# Nanobody mutations against a Bradyrhizobium AraC family regulator

The target is an AraC family transcriptional regulator from Bradyrhizobium.

Target sequence: MSRMSRIFSMETGLILKAWRQRARIAFAIDQLSVGRSISRVAADVGFSSVAAFSFAFRQLMKIPPTAFLHYLPKRVVSSVGECDSTP

Starting nanobody, numbered sequentially: QVQLQESGGGLVQAGGSLRLSCAASGRLSSFSVAGWYRQAPGKERELVATIFRFGFKAYADSVRGRFTIARDNAKNTVYLQMNSLNPEDTAVYYCNAAEGDEEGDKPKHYWGQGTQVTVSS

Structure prediction before any mutation:
């Protein structure tokens, strides 16, 4: 019982960790799309480093966050300044 | 070596619709990103729509709500559905795609030859 329960709990924990990781990357995508920096987004979604964020991002998106920003269409700003996605 | 070929351009009345297709000679499913750019006479080329792996899409503000990008991996084709067209949408439309990056920071890019879209008032 206890050995089987620990194995089941570990597998369930790995599945939940994978779902949380995907959700963190999905939220990060939204934040990058509105112009927040890579380092701020990595911290805000709970990664310990930009490197850890970039690795997780690349695993899902198959490109690094810097390349992702290159492929975002420019946003039109009706007032002053530039308000594009900036790393 | 991958080649991209656009089709579906032409002349259309303002308010009308047009669907562009971008056929790939290689496996489209291997691309991490695909997009549509346009260039009007005397203007710089601009990115209007992008589709990423797992279906995330982004649009320029000038086309948001009117254009829809889609990918059909079985047909190796990327589409741009353009609705509510206006004369400002007149341009040569280019398909672009990039492969996933295993070693570097910059994916390998492929461009089509372009297809003309002309919107009359």
């Amino acid at each position: 019982m206890s050995r089987m329960s620990r194995i089941f709990s570990m597998e369930t924990g790995l599945i939940l960790k994978a779902w949380r990781q995907r959700a963190r990357i999905a939220f990060a995508i939204d934040q990058l799309s509105v112009g927040r920096s890579i380092s701020r987004v990595a911290a805000d979604v709970g990664f310990s480093s930009v490197a850890a964020f970039s690795f997780a991002f690349r695993q899902l998106m198959k490109i690094p966050p810097t390349a992702f920003l290159h492929y975002l269409p420019k946003r039109v700003v009706s007032s002053v300044g530039e308000c594009d996605s900036t790393p | 070596q991958v080649q991209l070929q656009e089709s579906g351009g032409g002349l259309v009345q303002a308010g009308g619709s047009l669907r562009l297709s971008c056929a790939a000679s290689g496996r489209l499913s291997s691309f991490s990103v695909a997009g549509w750019y346009r260039q009007a006479p005397g203007k710089e080329r601009e990115l209007v729509a992008t589709i990423f792996r797992f279906g995330f899409k982004a649009y320029a503000d000038s086309v948001r709500g009117r254009f829809t990008i889609a990918r059909d991996n079985a047909k190796n084709t990327v589409y741009l559905q353009m609705n509510s067209l206006n004369p400002e949408d007149t341009a040569v439309y280019y398909c672009n795609a990039a492969e996933g990056d295993e070693e570097g920071d910059k994916p390998k890019h492929y461009w089509g030859q372009g297809t003309q879209v002309t919107v009359s008032s």

All structures and binding effects described here come from computational prediction, not laboratory measurement.

## Arg53Lys, Phe56Pro and Asp105Glu

In the prediction, these mutations appear to impair binding. In the binder's CDR2, Pro56 keeps the phenylalanine's contact with target Ile29 but not Phe68, and Lys53 only grazes target Lys62, against which arginine packed. Glu105 in CDR3 makes no lasting contact. Thinner coverage of the hydrophobic surface may contribute.

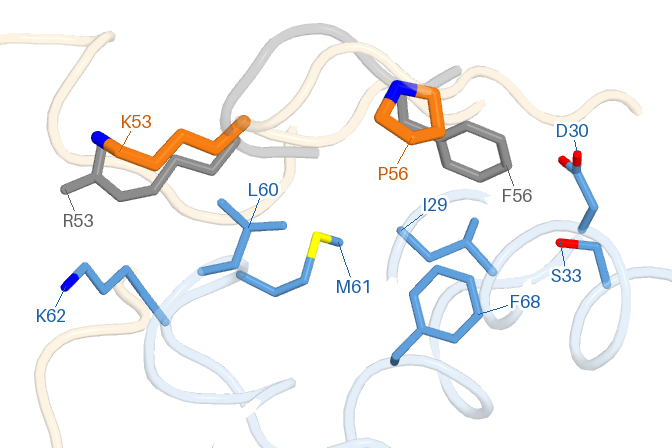
Phe56Pro and Arg53Lys near target Ile29, Lys62 and Phe68, with old side chains gray, new ones orange and target residues blue. In every panel, a dashed line is a polar contact in that particular model; only those that persist from model to model count as bonds in the text.

## Phe52Asp and Ala58Leu

Predicted affinity declines sharply from the parent sequence, and no reliable complex emerges. Binder Phe52 ordinarily sits among target Met61, Ile63, Phe68, Tyr71 and Leu72. Burying a carboxylate there is probably costly, although the effect of Leu58 cannot be separated.

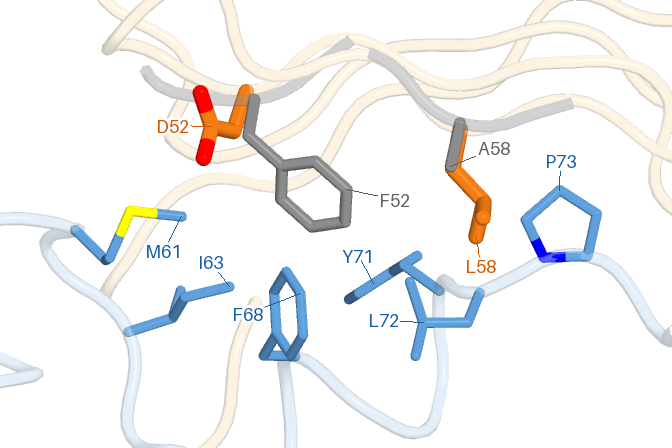
Phe52Asp and Ala58Leu overlaid on the parent pose, near target Met61, Phe68, Tyr71 and Pro73.

## Ser32Met, Phe56Trp and Pro107Leu

The model reports impaired binding for this candidate. Met32 in CDR1 adds target Ile63, but Trp56 loses target Phe68, Leu107 shifts from target Ala67 to Tyr71, and binder Arg53 leaves target Lys62. The lost packing may outweigh the gains.

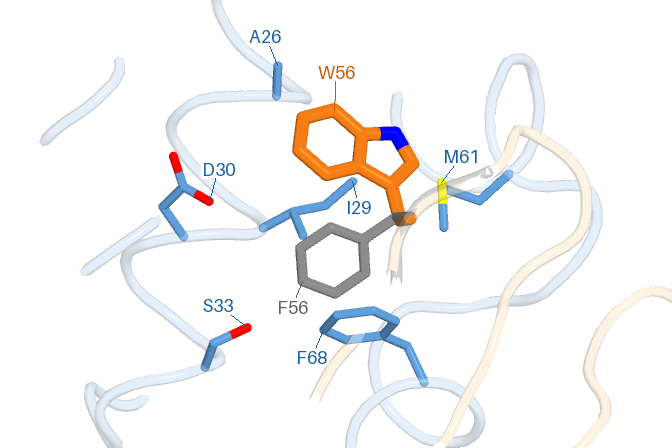
Phe56Trp near target Ile29, Met61 and Phe68.

## Val33Glu and Ala58Phe

This pair appears to weaken predicted binding severely, leaving the nanobody's placement uncertain. In the parent sequence, Val33 rests against target Tyr71 and Ala58 against target Pro73. A charge beside the tyrosine ring is a plausible cause, but neither mutation is tested alone.

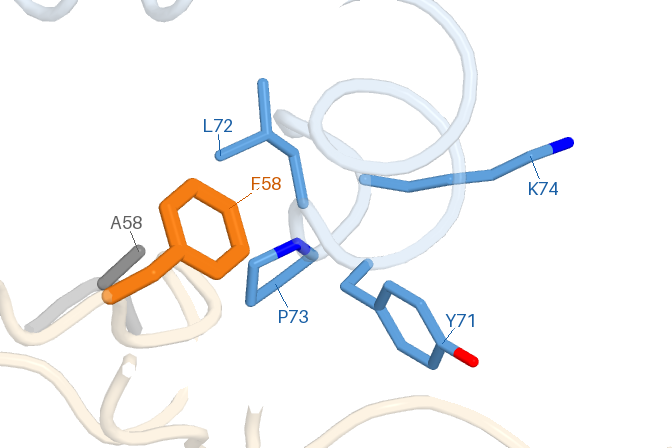
Ala58Phe overlaid on the parent pose, near target Tyr71, Leu72 and Pro73.

## Thr50Arg and Tyr59Ile

Computed affinity falls far below that of the parent sequence, with no dependable binding geometry. Binder Thr50 normally packs against target Tyr71 and hydrogen-bonds to its backbone, whereas Tyr59 only brushes target Pro73. A long, charged arginine probably cannot reproduce the threonine's close fit.

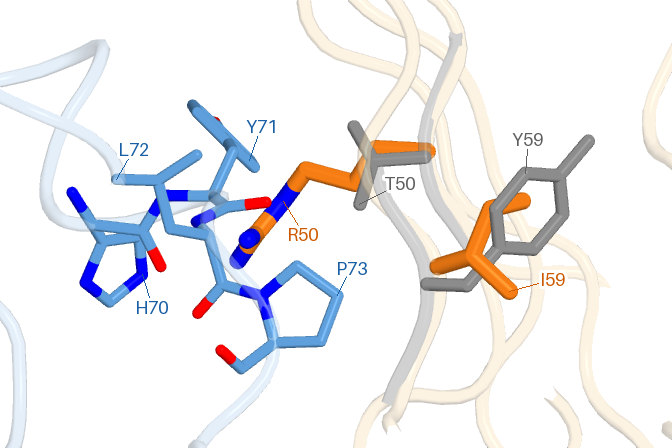
Thr50Arg and Tyr59Ile overlaid on the parent pose, near target Tyr71 and Pro73.

## Val33Ile and Ala58Val

Modelled binding is essentially unaltered, so neither mutation is kept. Ile33 adds target Ile63, Val58 trades target Pro73 for Phe68 and Leu72, and binder Arg53 and Phe54 gain contacts. However, Thr50 loses its hydrogen bond and framework Leu47 loses target Leu72 and Pro73. These changes seem to cancel.

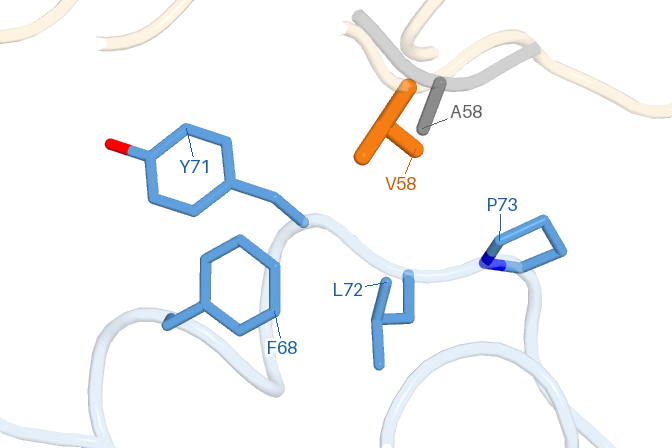
Ala58Val near target Phe68, Leu72 and Pro73.

## Ser32Val, Thr50Ser and Phe56Ser

These mutations are predicted to impair binding. Val32 gains target Ile63, while binder Phe52 loses it. Ser50 keeps the backbone hydrogen bond to target Tyr71 without the packing, and Ser56 loses target Phe68 and scarcely reaches Ile29. The serines probably offer too little nonpolar surface.

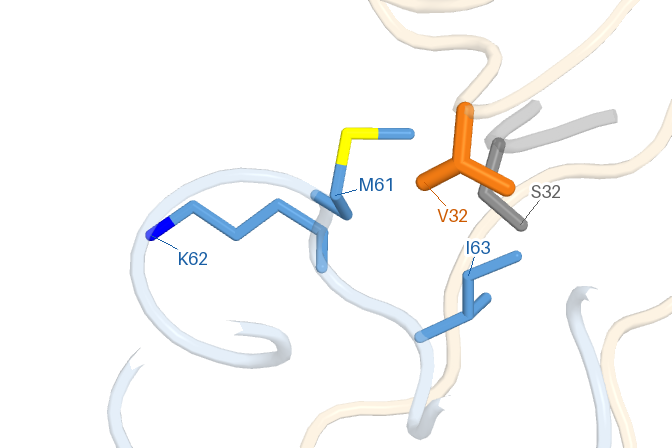
Ser32Val near target Met61, Lys62 and Ile63.

## Thr50Ile and Arg53Thr

Expected affinity drops steeply from the parent sequence, and the bound arrangement is unresolved. Ile50 lacks the hydroxyl that can bond to the backbone of target Tyr71, and Thr53 shortens a side chain that lay against target Lys62. Either change could contribute.

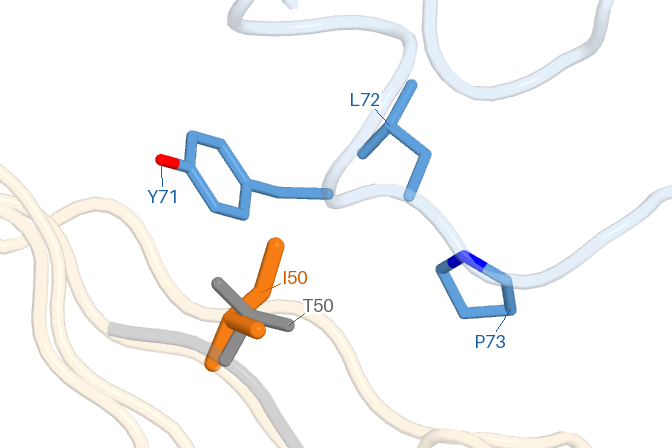
Thr50Ile near target Tyr71, Leu72 and Pro73.

## Thr50Arg, Ala58Phe and Asp101Asn

The model gives greatly impaired binding and no trustworthy complex. Binder Asp101 only skims target Arg58 and Lys62 in the parent sequence. Replacing the threonine at target Tyr71 is a likelier explanation, given the earlier Arg50 candidate, though it remains unisolated.

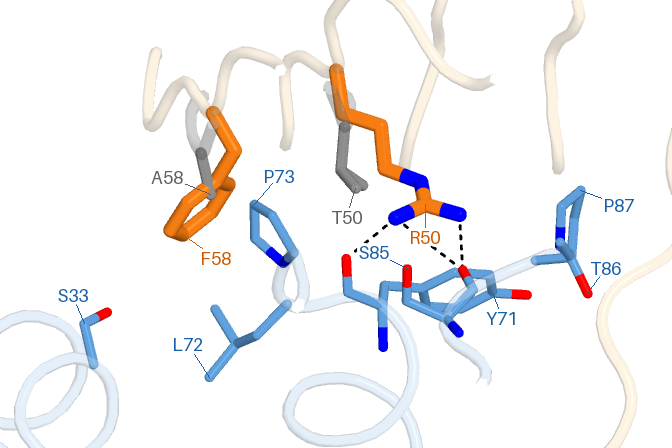
Thr50Arg and Ala58Phe near target Ser33, Tyr71, Leu72 and Pro73.

## Thr50Ile and Phe52Tyr

This pair appears to reduce modelled binding drastically, with no credible pose. It removes the hydroxyl beside the backbone of target Tyr71 and adds one to the ring in the target's hydrophobic patch. Both changes could leave polar groups without partners.

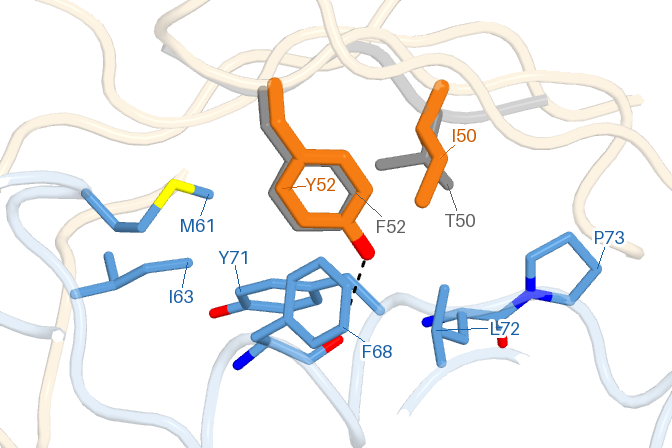
Phe52Tyr and Thr50Ile near target Met61, Ile63, Phe68 and Tyr71.

## Phe52Gly and Gly104Asp

Predicted affinity shows a large decline from the parent sequence, and the nanobody cannot be placed reliably. Gly52 removes the ring that fills the target's hydrophobic patch. This probably matters more than replacing binder Gly104, which has only marginal contact with target Arg58.

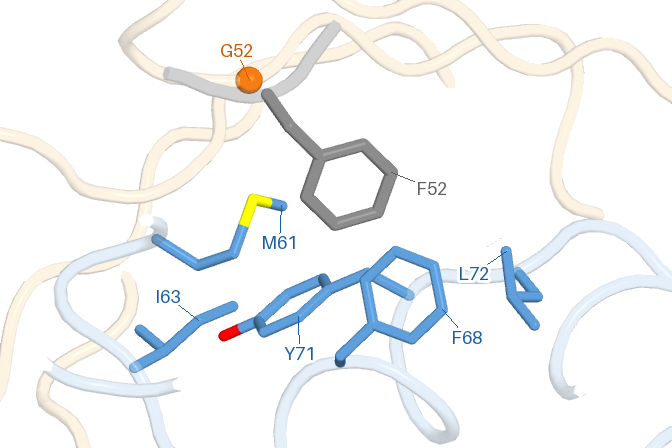
Phe52Gly overlaid on the parent pose, near target Met61, Ile63, Phe68, Tyr71 and Leu72.

## Thr50Leu, Arg53Met and Tyr59Trp

The model reports severely impaired binding and does not settle on a bound arrangement. In the parent sequence, Arg53 lies against target Lys62 and Tyr59 makes only slight contact with target Pro73. Like the isoleucine tried earlier, Leu50 has no hydroxyl to bond to the backbone of target Tyr71. That loss is a plausible cause, although the three mutations cannot be separated.

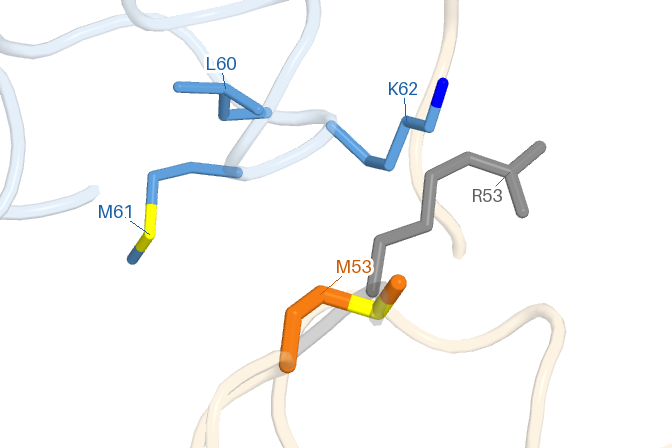
Arg53Met near target Leu60, Met61 and Lys62.

## Arg53Ile and Pro107Leu

This pair appears to improve predicted binding, and the candidate replaces the starting design as the parent sequence. Ile53 adds target Met61 to the Lys62 contact, Leu107 adds target Ile63 to the Ala67 contact, and binder Asn96 gains a hydrogen bond to target Tyr71. Broader hydrophobic packing may explain the gain. Leu107 also occurred in a poorer candidate, so it does not ensure improvement.

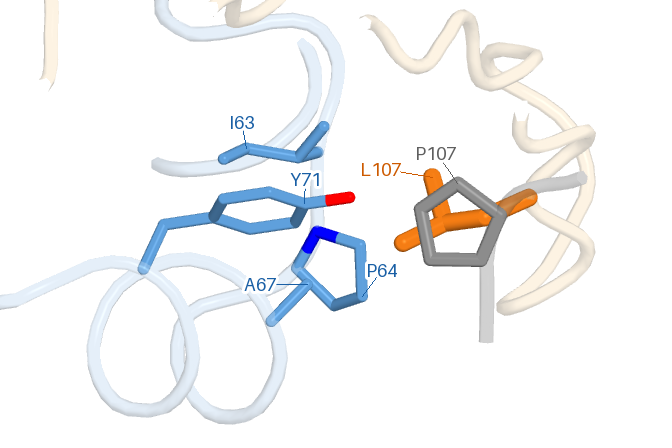
Pro107Leu near target Ile63, Pro64, Ala67 and Tyr71.

## Lys57Thr and Leu107Val

Computed affinity shows no clear departure from the parent sequence, which is retained. Binder position 57 has no persistent target contact with either residue. Val107 gives up target Ala67 but holds Ile63, suggesting that the Ala67 contact is dispensable.

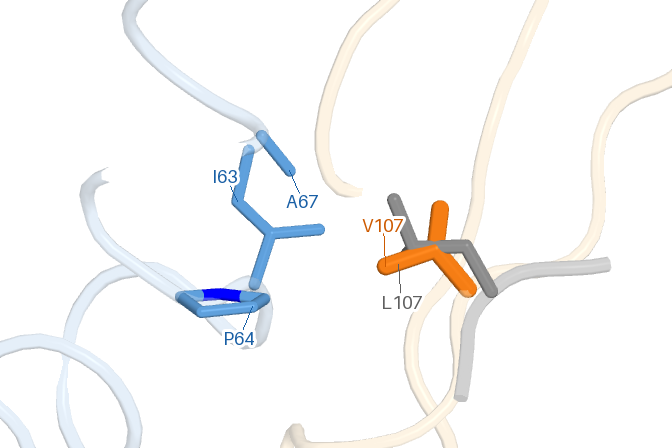
Leu107Val near target Ile63, Pro64 and Ala67.

## Ser32Ala and Ala98Val

Modelled binding improves, and both mutations join the parent sequence. Ala32 still packs against target Lys62 but loses the backbone hydrogen bond that serine made in the parent. Val98 in CDR3 meets target Tyr71, as alanine did, and the Asn96 hydrogen bond disappears. Valine may fit more snugly, but the contacts alone do not explain the gain.

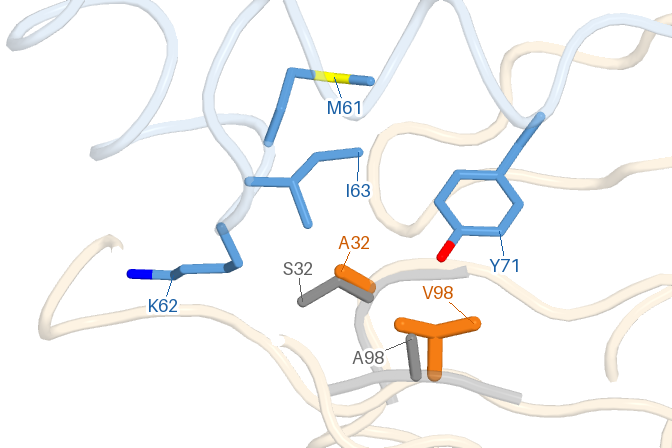
Ser32Ala and Ala98Val near target Lys62, Ile63 and Tyr71.

## Phe52Met, Ile53Met and Val98Phe

These mutations are predicted to impair binding greatly and are discarded. Met52 loses target Ile63 and Leu72, while Met53 keeps target Met61. Phe98 reaches target Ile63 as binder Leu107 loses it. Despite new packing by binder Thr50 and Phe56, losing the central ring or crowding CDR3 may be too costly.

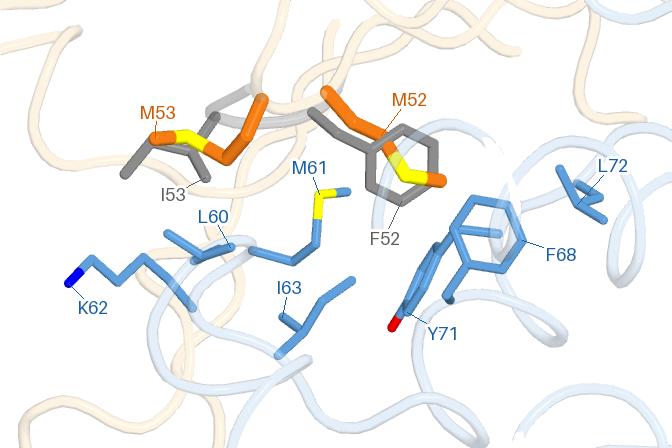
Phe52Met and Ile53Met near target Met61, Ile63, Phe68 and Leu72.

## Phe54Leu, Phe56Tyr and Ala58Tyr

Predicted affinity improves over the parent sequence, and all three mutations are kept. Tyr58 spans target Ser33, Phe68, Leu72 and Pro73, where alanine reached only Pro73. Tyr56 keeps target Ile29 and trades Phe68 for Met61, while Leu54 retains target Leu60 and Met61 but loses Arg22. Tyr58 plausibly takes over the coverage of Phe68, and its fit argues against bulk at this position alone explaining the earlier declines.

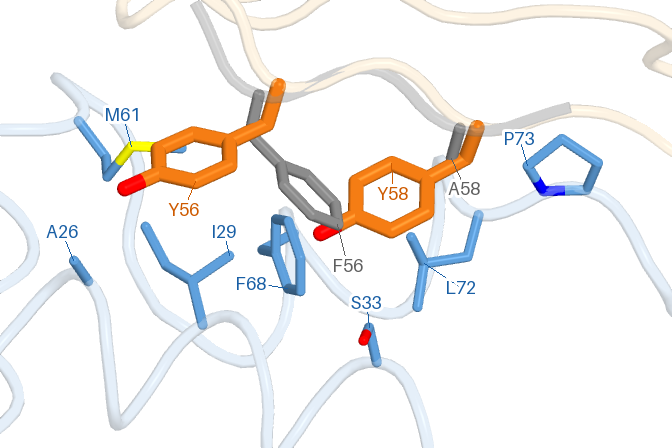
Phe56Tyr and Ala58Tyr near target Ile29, Ser33, Met61, Phe68 and Pro73.

## Accumulated mutations and target preferences

The best design carries Ser32Ala, Arg53Ile, Phe54Leu, Phe56Tyr, Ala58Tyr, Ala98Val and Pro107Leu. Its interface is confidently modelled, and it is predicted to bind far better than the starting nanobody.

Final sequence: QVQLQESGGGLVQAGGSLRLSCAASGRLSSFAVAGWYRQAPGKERELVATIFILGYKYYADSVRGRFTIARDNAKNTVYLQMNSLNPEDTAVYYCNAVEGDEEGDKLKHYWGQGTQVTVSS

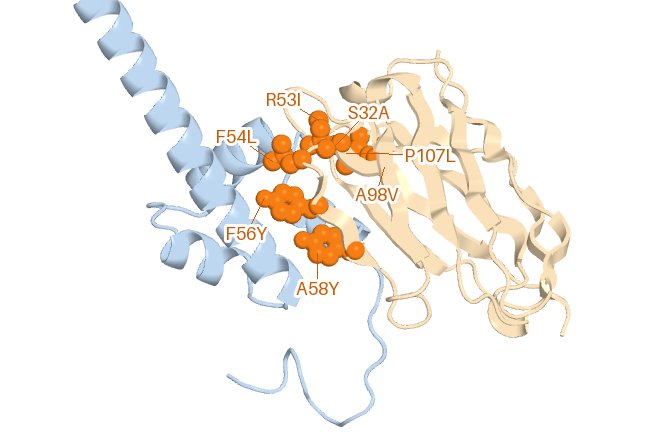
The final complex, with the target pale blue, the binder pale orange and mutated side chains as orange spheres.

The predictions favor a binder whose CDR2 covers the hydrophobic patch of target Met61, Ile63, Phe68, Tyr71 and Leu72. Binder Phe52 occupies its center, and Thr50 hydrogen-bonds to the Tyr71 backbone. Around them, the favored binder has aliphatic residues at 53 and 54, tyrosines at 56 and 58, a small residue at 32, and leucine or valine at 107. Binder Val33, Leu47, Val98 and His109 surround target Tyr71.

The predictions disfavor replacing binder Thr50 or Phe52, placing a charge at binder position 33, and removing packing from target Phe68 without compensation. Because every candidate combines mutations, these preferences for individual positions remain inferences.